# Designing a minibinder for an S1 RNA-binding domain-containing protein from unclassified Streptomyces

Target sequence: MITVHAPSNESGLHFLISKAGSDSESWPHLQAALMPPSQWSDVRDSAVEEGVAETADRGRRTILETLEPGQVCKGVVSSIEKFGVLVDIGGLDGLVNVTELAWTHFEAASDIVEVGQQVTILVLGVDIEREQASFSLKALHPDPLEEFARVQFGRVIPGRVENVFFSVGVFVEVHENFKGLVPMHELAERNADQPENVLLYGDEVMVEVTGINLYRRRILLSLRS

Starting binder: MSKIEREFIELIKYIDDENLYEKVKDFVEVFKKRYGLEDISDEEMEELVQAGIRIWEEYKKYN

Computed backbone of the complex, before any changes:
């Protein structure tokens, strides 16, 4: 029996230990985060299954038929769920997936919005057959990774080592919200016998920004002197 | 999303199926050291690694 009483952050420990049981219900938050927008209607179907809504179908369908991707709407947060936030835009609830709440990291959706809050959202897509709309809150705010890329690509900048992974490389925090990877082969070039010892957790380093992929949200770094 | 989940999501952005088991095990080992869980049995360790692999497989389906 694994019973963890470590005097540290217990939520992270529970995540790893509970996953030892292979229970897919233990991953609903992560599944939603990994799902592309085109499949968000499936996530909403799961949430709605527990509460059969009384139909205002004619009003909802009229709204759905006039909504278009890229449209900007005002709405009110009607509920907060693990997979995201429902926003009422005047007779239709749409889903802001947890990945669409903010560009920055957060512990819970309640850190970003609260029930009853007025918000402005961008329509990502509409599924007429499922009578569902997908929204984004973050899309109406500048992408900080895009700004970071514009400013820092090709530059040598300060960072702090956050994680050392023997088979992958070293993750370096280079921004309040971004980490980049120094690939293991660069560490091996500096110490072939013990590449994992070239950089240690907490080390302050200077790194060159050698690659940024805005779609995959990846930053590649180099230990250029 | 917990700190560990965010760290794992960050890792899986950079890996593919080449040496997947070793890469996920590396993540679990780092986490284990950080939170003082050195007494986890080999069987429990294996279960954690397999859970991480399943998460990666779900990620692959959508990305």
């Amino acid at each position: 029996m694994i019973t963890v009483h470590a005097p540290s952050n217990e939520s992270g420990l529970h995540f790893l230990i509970s996953k030892a049981g292979s229970d897919s219900e233990s991953w609903p938050h992560l599944q939603a985060a990994l799902m592309p927008p085109s499949q968000w209607s499936d996530v909403r179907d799961s949430a709605v299954e527990e509460g059969v809504a009384e139909t205002a179908d004619r009003g909802r369908r009229t709204i759905l038929e006039t909504l278009e991707p890229g449209q900007v709407c005002k709405g009110v947060v009607s509920s907060i769920e693990k997979f995201g936030v429902l926003v009422d835009i005047g007779g239709l609830d749409g889903l802001v997936n947890v990945t669409e709440l903010a560009w920055t990291h957060f512990e819970a959706a309640s850190d970003i919005v609260e029930v009853g809050q007025q918000v402005t959202i961008l329509v990502l897509g509409v599924d007429i057959e499922r009578e569902q709309a997908s929204f984004s809150l973050k899309a109406l705010h500048p992408d900080p990774l895009e700004e970071f890329a514009r400013v820092q690509f090709g530059r040598v900048i300060p960072g702090r080592v956050e994680n050392v992974f023997f088979s992958v490389g070293v993750f370096v925090e280079v921004h309040e919200n971004f980490k980049g990877l120094v690939p293991m082969h660069e560490l091996a070039e500096r110490n072939a016998d013990q590449p994992e010892n070239v950089l240690l957790y907490g080390d302050e380093v200077m790194v060159e920004v050698t690659g940024i992929n805005l779609y995959r949200r990846r930053i590649l770094l180099s230990l250029r002197s | 999303m917990s700190k560990i989940e965010r760290e794992f999501i960050e890792l899986i952005k950079y890996i593919d199926d080449e040496n997947l088991y070793e890469k996920v095990k590396d993540f679990v080992e780092v986490f284990k050291k950080r939170y003082g869980l050195e007494d986890i049995s080999d069987e429990e360790m294996e279960e954690l690694v397999q859970a991480g692999i399943r998460i990666w497989e779900e990620y692959k389906k959508y990305n």

All structures and outcomes here come from computational predictions assessed at the binding interface, and none is measured.

## Val30 to Ala

Changing Val30 to Ala in the binder's second helix is expected to hurt. Valine rests against the target's Phe165, and the shorter alanine probably covers less of that ring, though the variant cannot be placed reliably. The starting binder remains the working design.

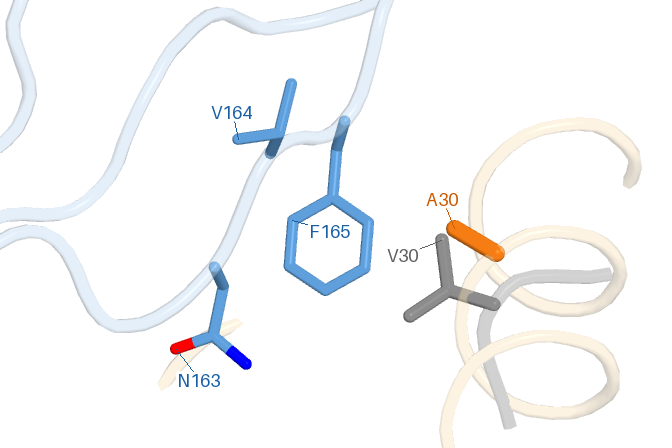
Val30 to Ala near target Asn163, Val164 and Phe165, with the old side chain gray, the new one orange and target residues blue. Throughout, dashed lines are the polar contacts of just the one model drawn; the text follows the consensus of the predictions, so the two can differ.

## Tyr14 to Gly

Tyr14 to Gly, in the first helix, is predicted to be very harmful. The tyrosine lies among target Phe171, Leu181, Arg218 and Leu220 and hydrogen-bonds to the backbone of Ile219. The variant's placement is uncertain, but glycine has no side chain for either job and also tends to destabilize helices.

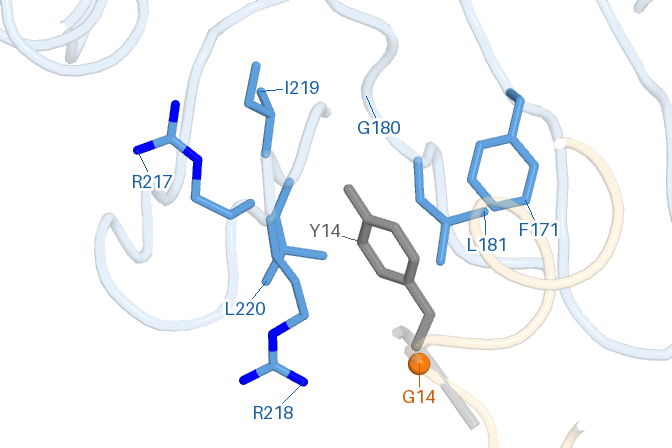
Tyr14 to Gly, overlaid on the earlier pose, with target Phe171, Leu181, Arg218, Ile219 and Leu220.

## Arg6 to Lys, Tyr14 to Glu and Glu58 to Asn

With Arg6 to Lys, Tyr14 to Glu and Glu58 to Asn, the variant is a much poorer predicted binder. Arg6 originally touches target His105 and forms a salt bridge with Glu107, while Glu58 only grazes Leu34. Putting a charge in Tyr14's largely hydrophobic site is a plausible cause, but three changes and an unreliable model leave that open.

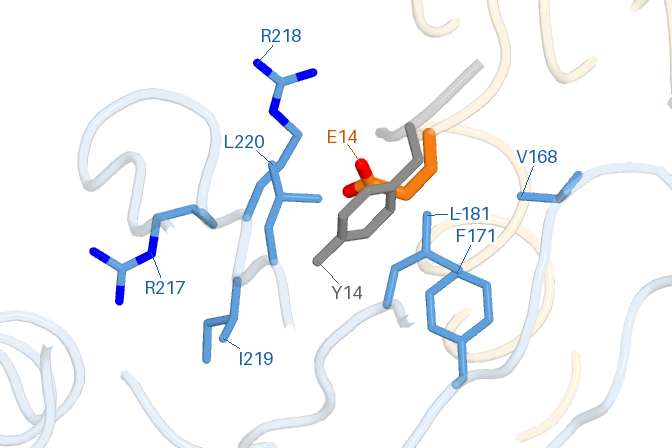
Tyr14 to Glu, overlaid on the earlier pose, with target Phe171, Leu181, Arg218 and Leu220.

## Tyr14 to Phe

Tyr14 to Phe is computed to be unfavorable, though less so than glycine. Phenylalanine keeps the ring but lacks the hydroxyl that can bond to target Ile219. This suggests that both parts matter, although the variant's position is again uncertain.

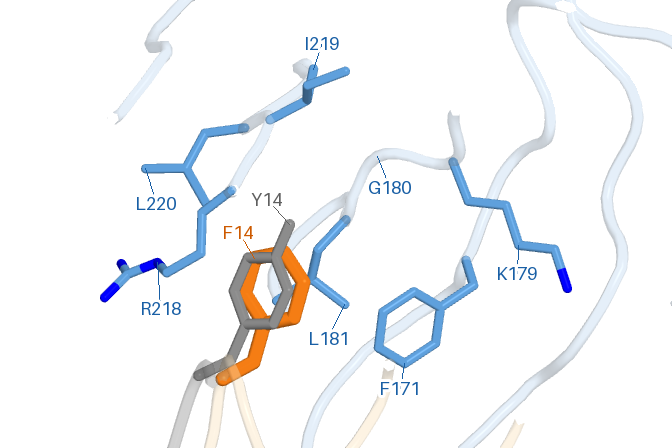
Tyr14 to Phe among target Phe171, Leu181, Arg218, Ile219 and Leu220.

## Leu48 to Asn

In the third helix, Leu48 to Asn is expected to help. Leucine leans on target Leu16, whereas asparagine hydrogen-bonds to that residue's backbone. Loops often expose backbone groups, which may make a small amide a good fit here. Elsewhere, binder Phe27 gains contact with target Val168, while binder Leu11 loses it. This variant becomes the working design.

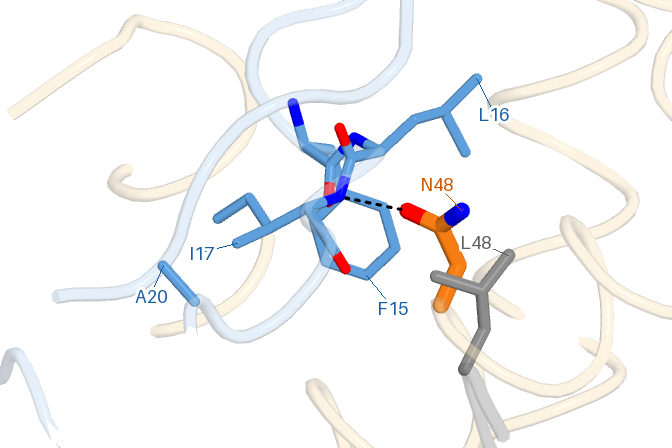
Leu48 to Asn beside target Phe15, Leu16, Ile17 and Ala20.

## Glu5 to Asp, Glu10 to Met and Asp26 to Val

Together, Glu5 to Asp, Glu10 to Met and Asp26 to Val are predicted to be very harmful. Both glutamates have only marginal contacts, but Asp26 hydrogen-bonds to target Ser167 and to the backbone of Phe166 and Ser167. Valine's side chain cannot make those bonds, so it is the likeliest culprit, though it is not tested alone and no dependable pose emerges.

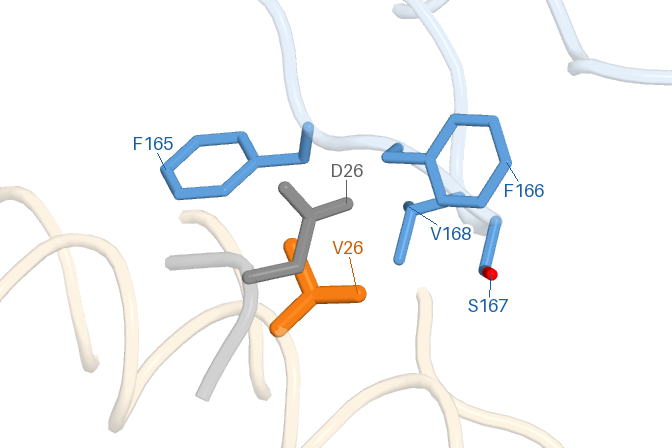
Asp26 to Val beside target Phe165, Phe166, Ser167 and Val168.

## Arg6 to Phe

Arg6 to Phe is computed to be favorable. Arginine touches target His105 and, in the working design, bonds to the backbone of Phe106. Phenylalanine keeps only the His105 contact, where one ring may sit well against another. The backbone of binder Met1 also gains hydrogen bonds to target His29 and Phe106, so some benefit may be indirect. Phe6 is carried forward.

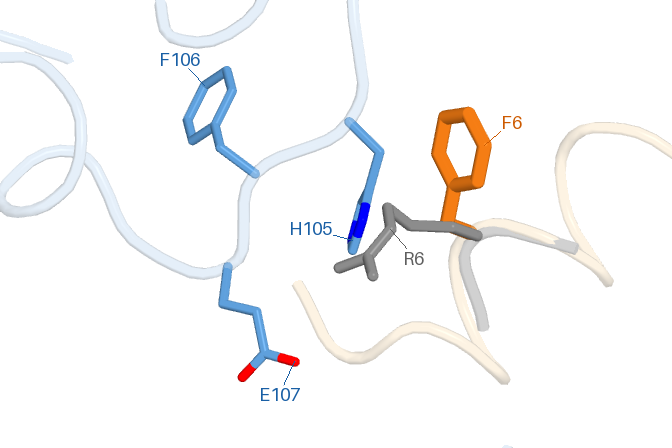
Arg6 to Phe beside target His105, Phe106 and Glu107.

## Asn48 to Leu

Reverting Asn48 to Leu gives a poorer predicted binder. Asparagine now only brushes the target loop from His14 to Ile17, and leucine regains its contact with Leu16. However, the binder shifts, its Lys13 losing contact with target Arg218 and its Tyr14 with Leu220. A local gain seems to cost a better fit elsewhere, so Asn48 stays.

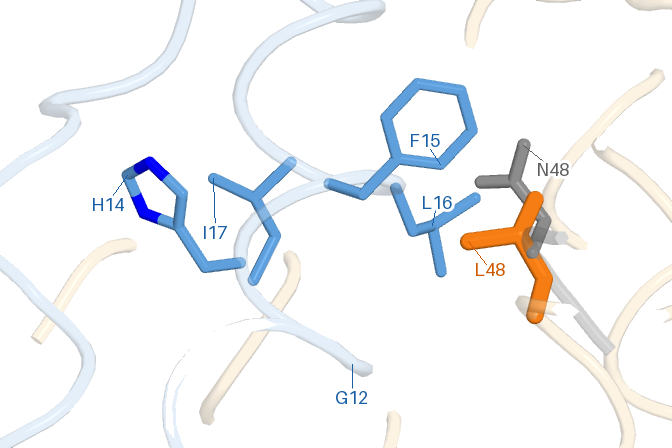
Asn48 to Leu near target His14, Phe15, Leu16 and Ile17.

## Leu11 to Ala

Leu11 to Ala is predicted to be harmless. Alanine still reaches target Phe165 and Phe171, suggesting that the first helix sits close enough for a methyl group to suffice. With no clear gain, the working design keeps leucine.

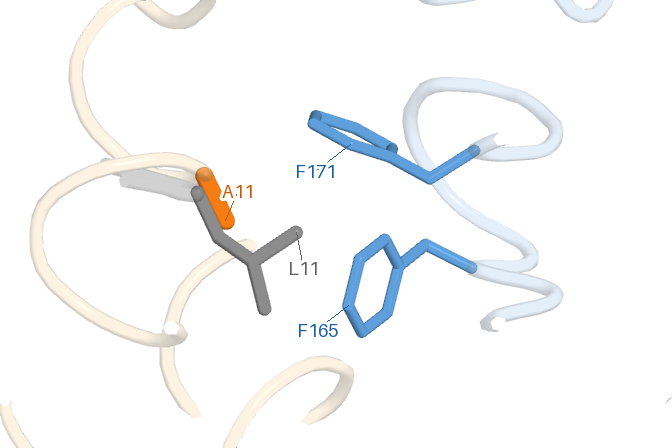
Leu11 to Ala against target Phe165 and Phe171.

## Asp26 to Glu

Lengthening Asp26 to Glu is expected to make little difference. The carboxylate keeps its hydrogen bonds to target Ser167 and the backbone of Phe166 and Ser167, so this loop apparently accepts either length. Aspartate is retained.

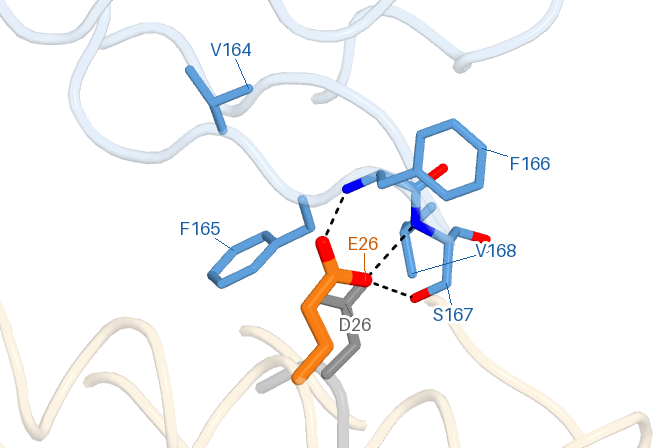
Asp26 to Glu beside target Phe165, Phe166 and Ser167.

## Arg34 to Tyr

Arg34 to Tyr, in the second helix, is expected to hurt. Arginine hydrogen-bonds to target Asn163 and the backbone of Glu162. Tyrosine gives up both to lie against target Tyr201, and binder Lys13 loses its backbone bond to target Arg218. Aromatic contact appears to be a poor exchange for a long hydrogen-bond donor.

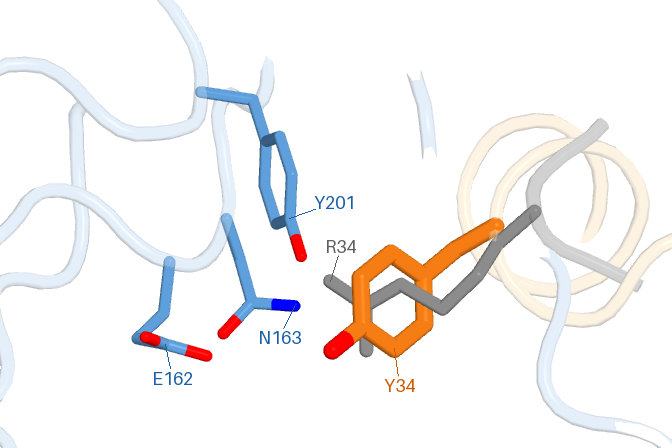
Arg34 to Tyr near target Glu162, Asn163 and Tyr201.

## Tyr14 to Phe, Phe27 to Tyr and Leu37 to Ala

Combining Tyr14 to Phe, Phe27 to Tyr and Leu37 to Ala yields a far poorer predicted binder. Phe14 keeps the tyrosine's packing partners but loses the bond to target Ile219, consistent with its cost alone. Tyr27 still meets target Phe165 and Val168, and position 37 has no consistent target contact before or after. The contacts do not show whether those two mutations add to the loss.

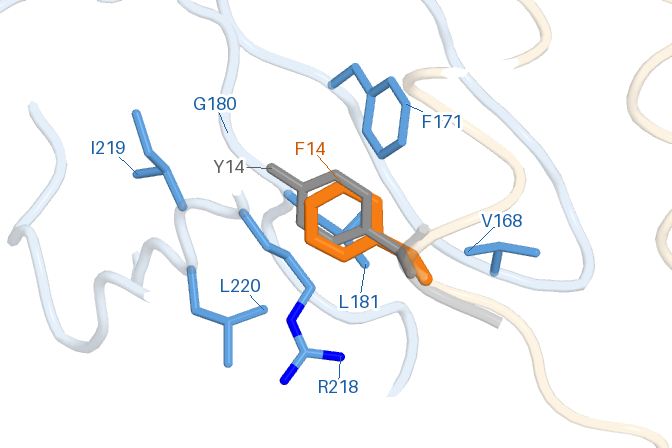
Tyr14 to Phe with target Phe171, Leu181, Arg218, Ile219 and Leu220.

## Ile9 to Leu, Asp26 to Glu and Glu58 to Tyr

The combination of Ile9 to Leu, Asp26 to Glu and Glu58 to Tyr is predicted to be helpful. Leu9 reaches target Leu30 as well as Leu34, and Glu26 preserves the existing hydrogen bonds. Tyr58 retains contact with target Leu34 but gives up glutamate's contact with Trp27 and bond to Gln31.

Since Glu26 alone is neutral, a better fit around the target's two helical leucines is a reasonable explanation, though neither Leu9 nor Tyr58 can be credited individually. All three mutations enter the working design.

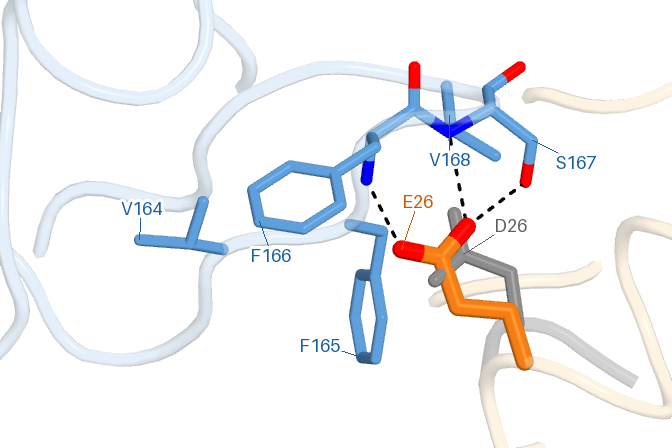
Asp26 to Glu with target Phe165, Phe166, Ser167 and Val168.

## Glu7 to Met, Asn48 to Leu and Ile55 to Ala

Glu7 to Met, Asn48 to Leu and Ile55 to Ala are jointly computed to be strongly unfavorable. Methionine loses Glu7's hydrogen bond to target Asn163 and salt bridge with Lys179. Leu48 drops asparagine's current contact with target Phe15, while Ala55 keeps only Leu30 of isoleucine's partners, losing Ile17 and Trp27. The binder shifts, and any of these losses could contribute.

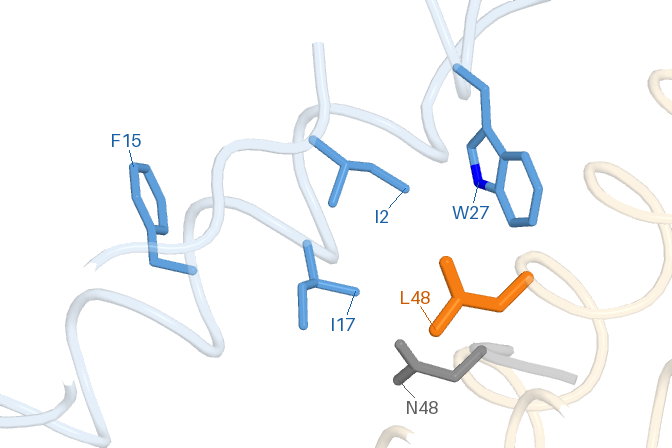
Asn48 to Leu near target Phe15, Ile17 and Trp27.

## Glu7 to Met, Ala51 to Ile and Ile55 to Ala

A variant carrying Glu7 to Met, Ala51 to Ile and Ile55 to Ala is expected to bind far less well. Glu7's polar bonds again disappear, and Ala55 only skims target Leu30 and Leu34. Position 51 trades target Ile17 for Trp27 as the pose moves. Added bulk one helical turn from position 55 does not offset the combined losses.

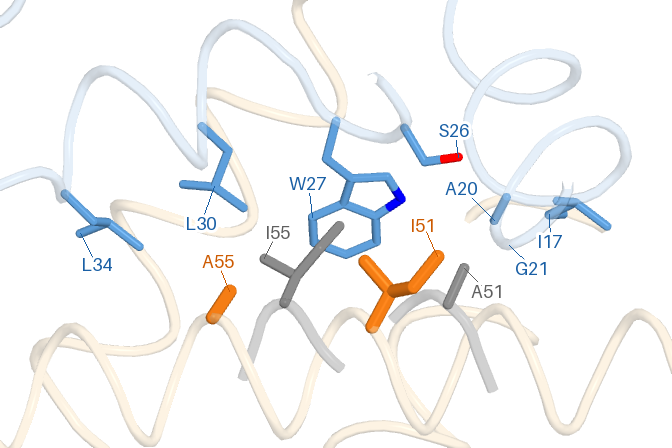
Ala51 to Ile and Ile55 to Ala near target Ile17, Trp27, Leu30 and Leu34.

## Asn48 to Trp

Asn48 to Trp is predicted to be harmful. The large ring leaves target Phe15 for Ile17, Ser26 and Trp27, and the binder moves, pulling its Ile4 away from target Phe15 and Leu16. As with leucine, a larger hydrophobic group here seems to disturb the wider fit.

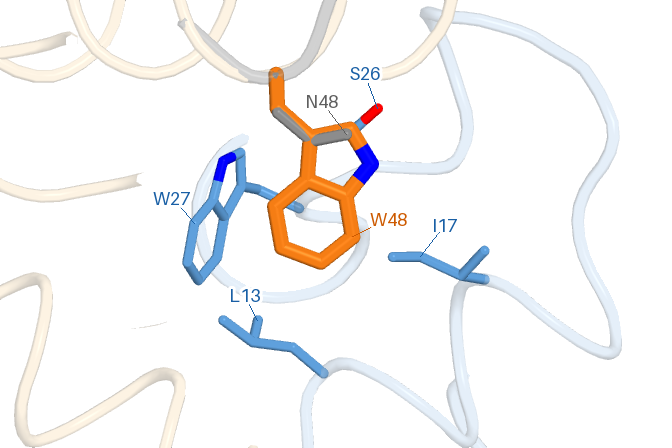
Asn48 to Trp, with the old binder overlaid on the new pose, near target Ile17, Ser26 and Trp27.

## Phe6 to Lys, Phe31 to Met and Asn48 to Leu

Making Phe6 to Lys, Phe31 to Met and Asn48 to Leu together is expected to hurt badly. Lys6 loses the contact with target His105, and Met31 only grazes Asn163 and Phe165, which Phe31 lies against. Leu48 moves from target Phe15 to Leu16 and Ile17. The binder shifts, breaking its Met1 backbone bonds to target His105 and Phe106. Leu48 is unfavorable alone, and losing two rings may compound that.

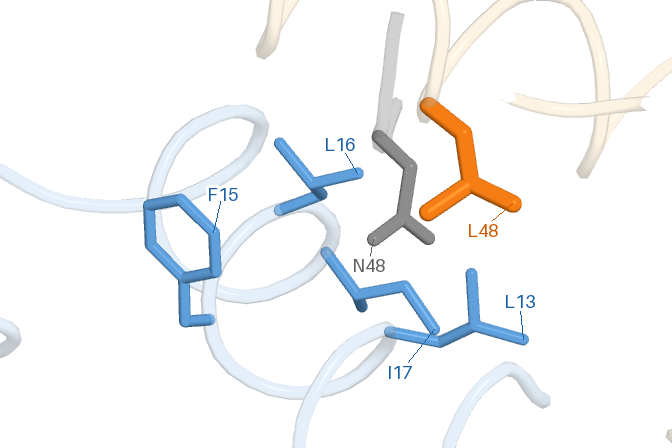
Asn48 to Leu beside target Phe15, Leu16 and Ile17.

## Met1 to Asn, Glu7 to Gln and Glu47 to Asp

Met1 to Asn, Glu7 to Gln and Glu47 to Asp produce a poorer predicted binder. In the shifted pose, Asn1 loses methionine's contact with target Leu30 and its backbone bonds to His105, Phe106 and Glu107. Neutral Gln7 keeps the bond to target Asn163 but not the Lys179 salt bridge, and the shorter Asp47 no longer reaches Ala20. Their separate costs are unknown.

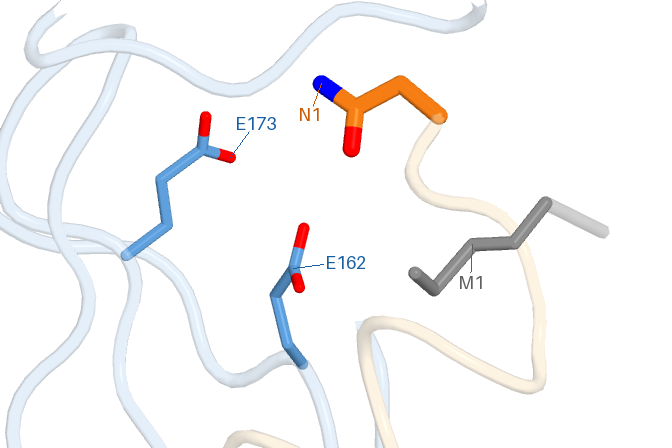
Met1 to Asn, with the old binder overlaid on the new pose, near target Glu162 and Glu173.

## The final design

The best design carries Arg6 to Phe, Ile9 to Leu, Asp26 to Glu, Leu48 to Asn and Glu58 to Tyr. It is a far better predicted binder than the start, with a confidently modelled interface.

Final binder: MSKIEFEFLELIKYIDDENLYEKVKEFVEVFKKRYGLEDISDEEMEENVQAGIRIWEYYKKYN

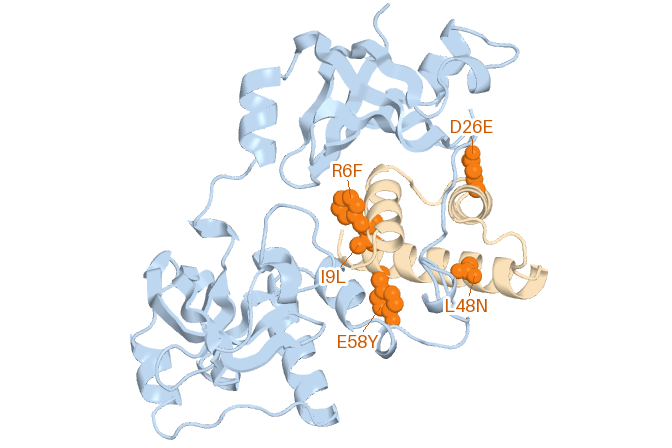
The final complex, with the target pale blue, the binder pale orange and side chains that differ from the start shown as orange spheres.

## What this target wants from a binder

The predictions favor tyrosine at binder position 14, with its ring among target Phe171, Leu181, Arg218 and Leu220 and a hydrogen bond to the Ile219 backbone. Nearby, target Phe165 is covered by hydrophobic side chains, with valine preferred to alanine at binder position 30, while position 11 tolerates alanine.

Around this patch, they favor either acid at binder position 26 for target Phe166 and Ser167, and arginine at 34 for target Glu162 and Asn163. They also prefer phenylalanine at 6 against target His105 and a small amide at 48 beside the target's Phe15 loop.

Support for binder Met1, Glu7, Leu9, Phe31, Ile55 and Tyr58 comes only from combined mutations. It points toward keeping an acid opposite target Lys179 and hydrophobic cover over target Leu30 and Leu34.

The predictions argue against replacing Tyr14, removing the hydrogen-bonding groups at 26 or 34, and putting a bulky hydrophobic residue at 48, where new local contacts come with losses elsewhere.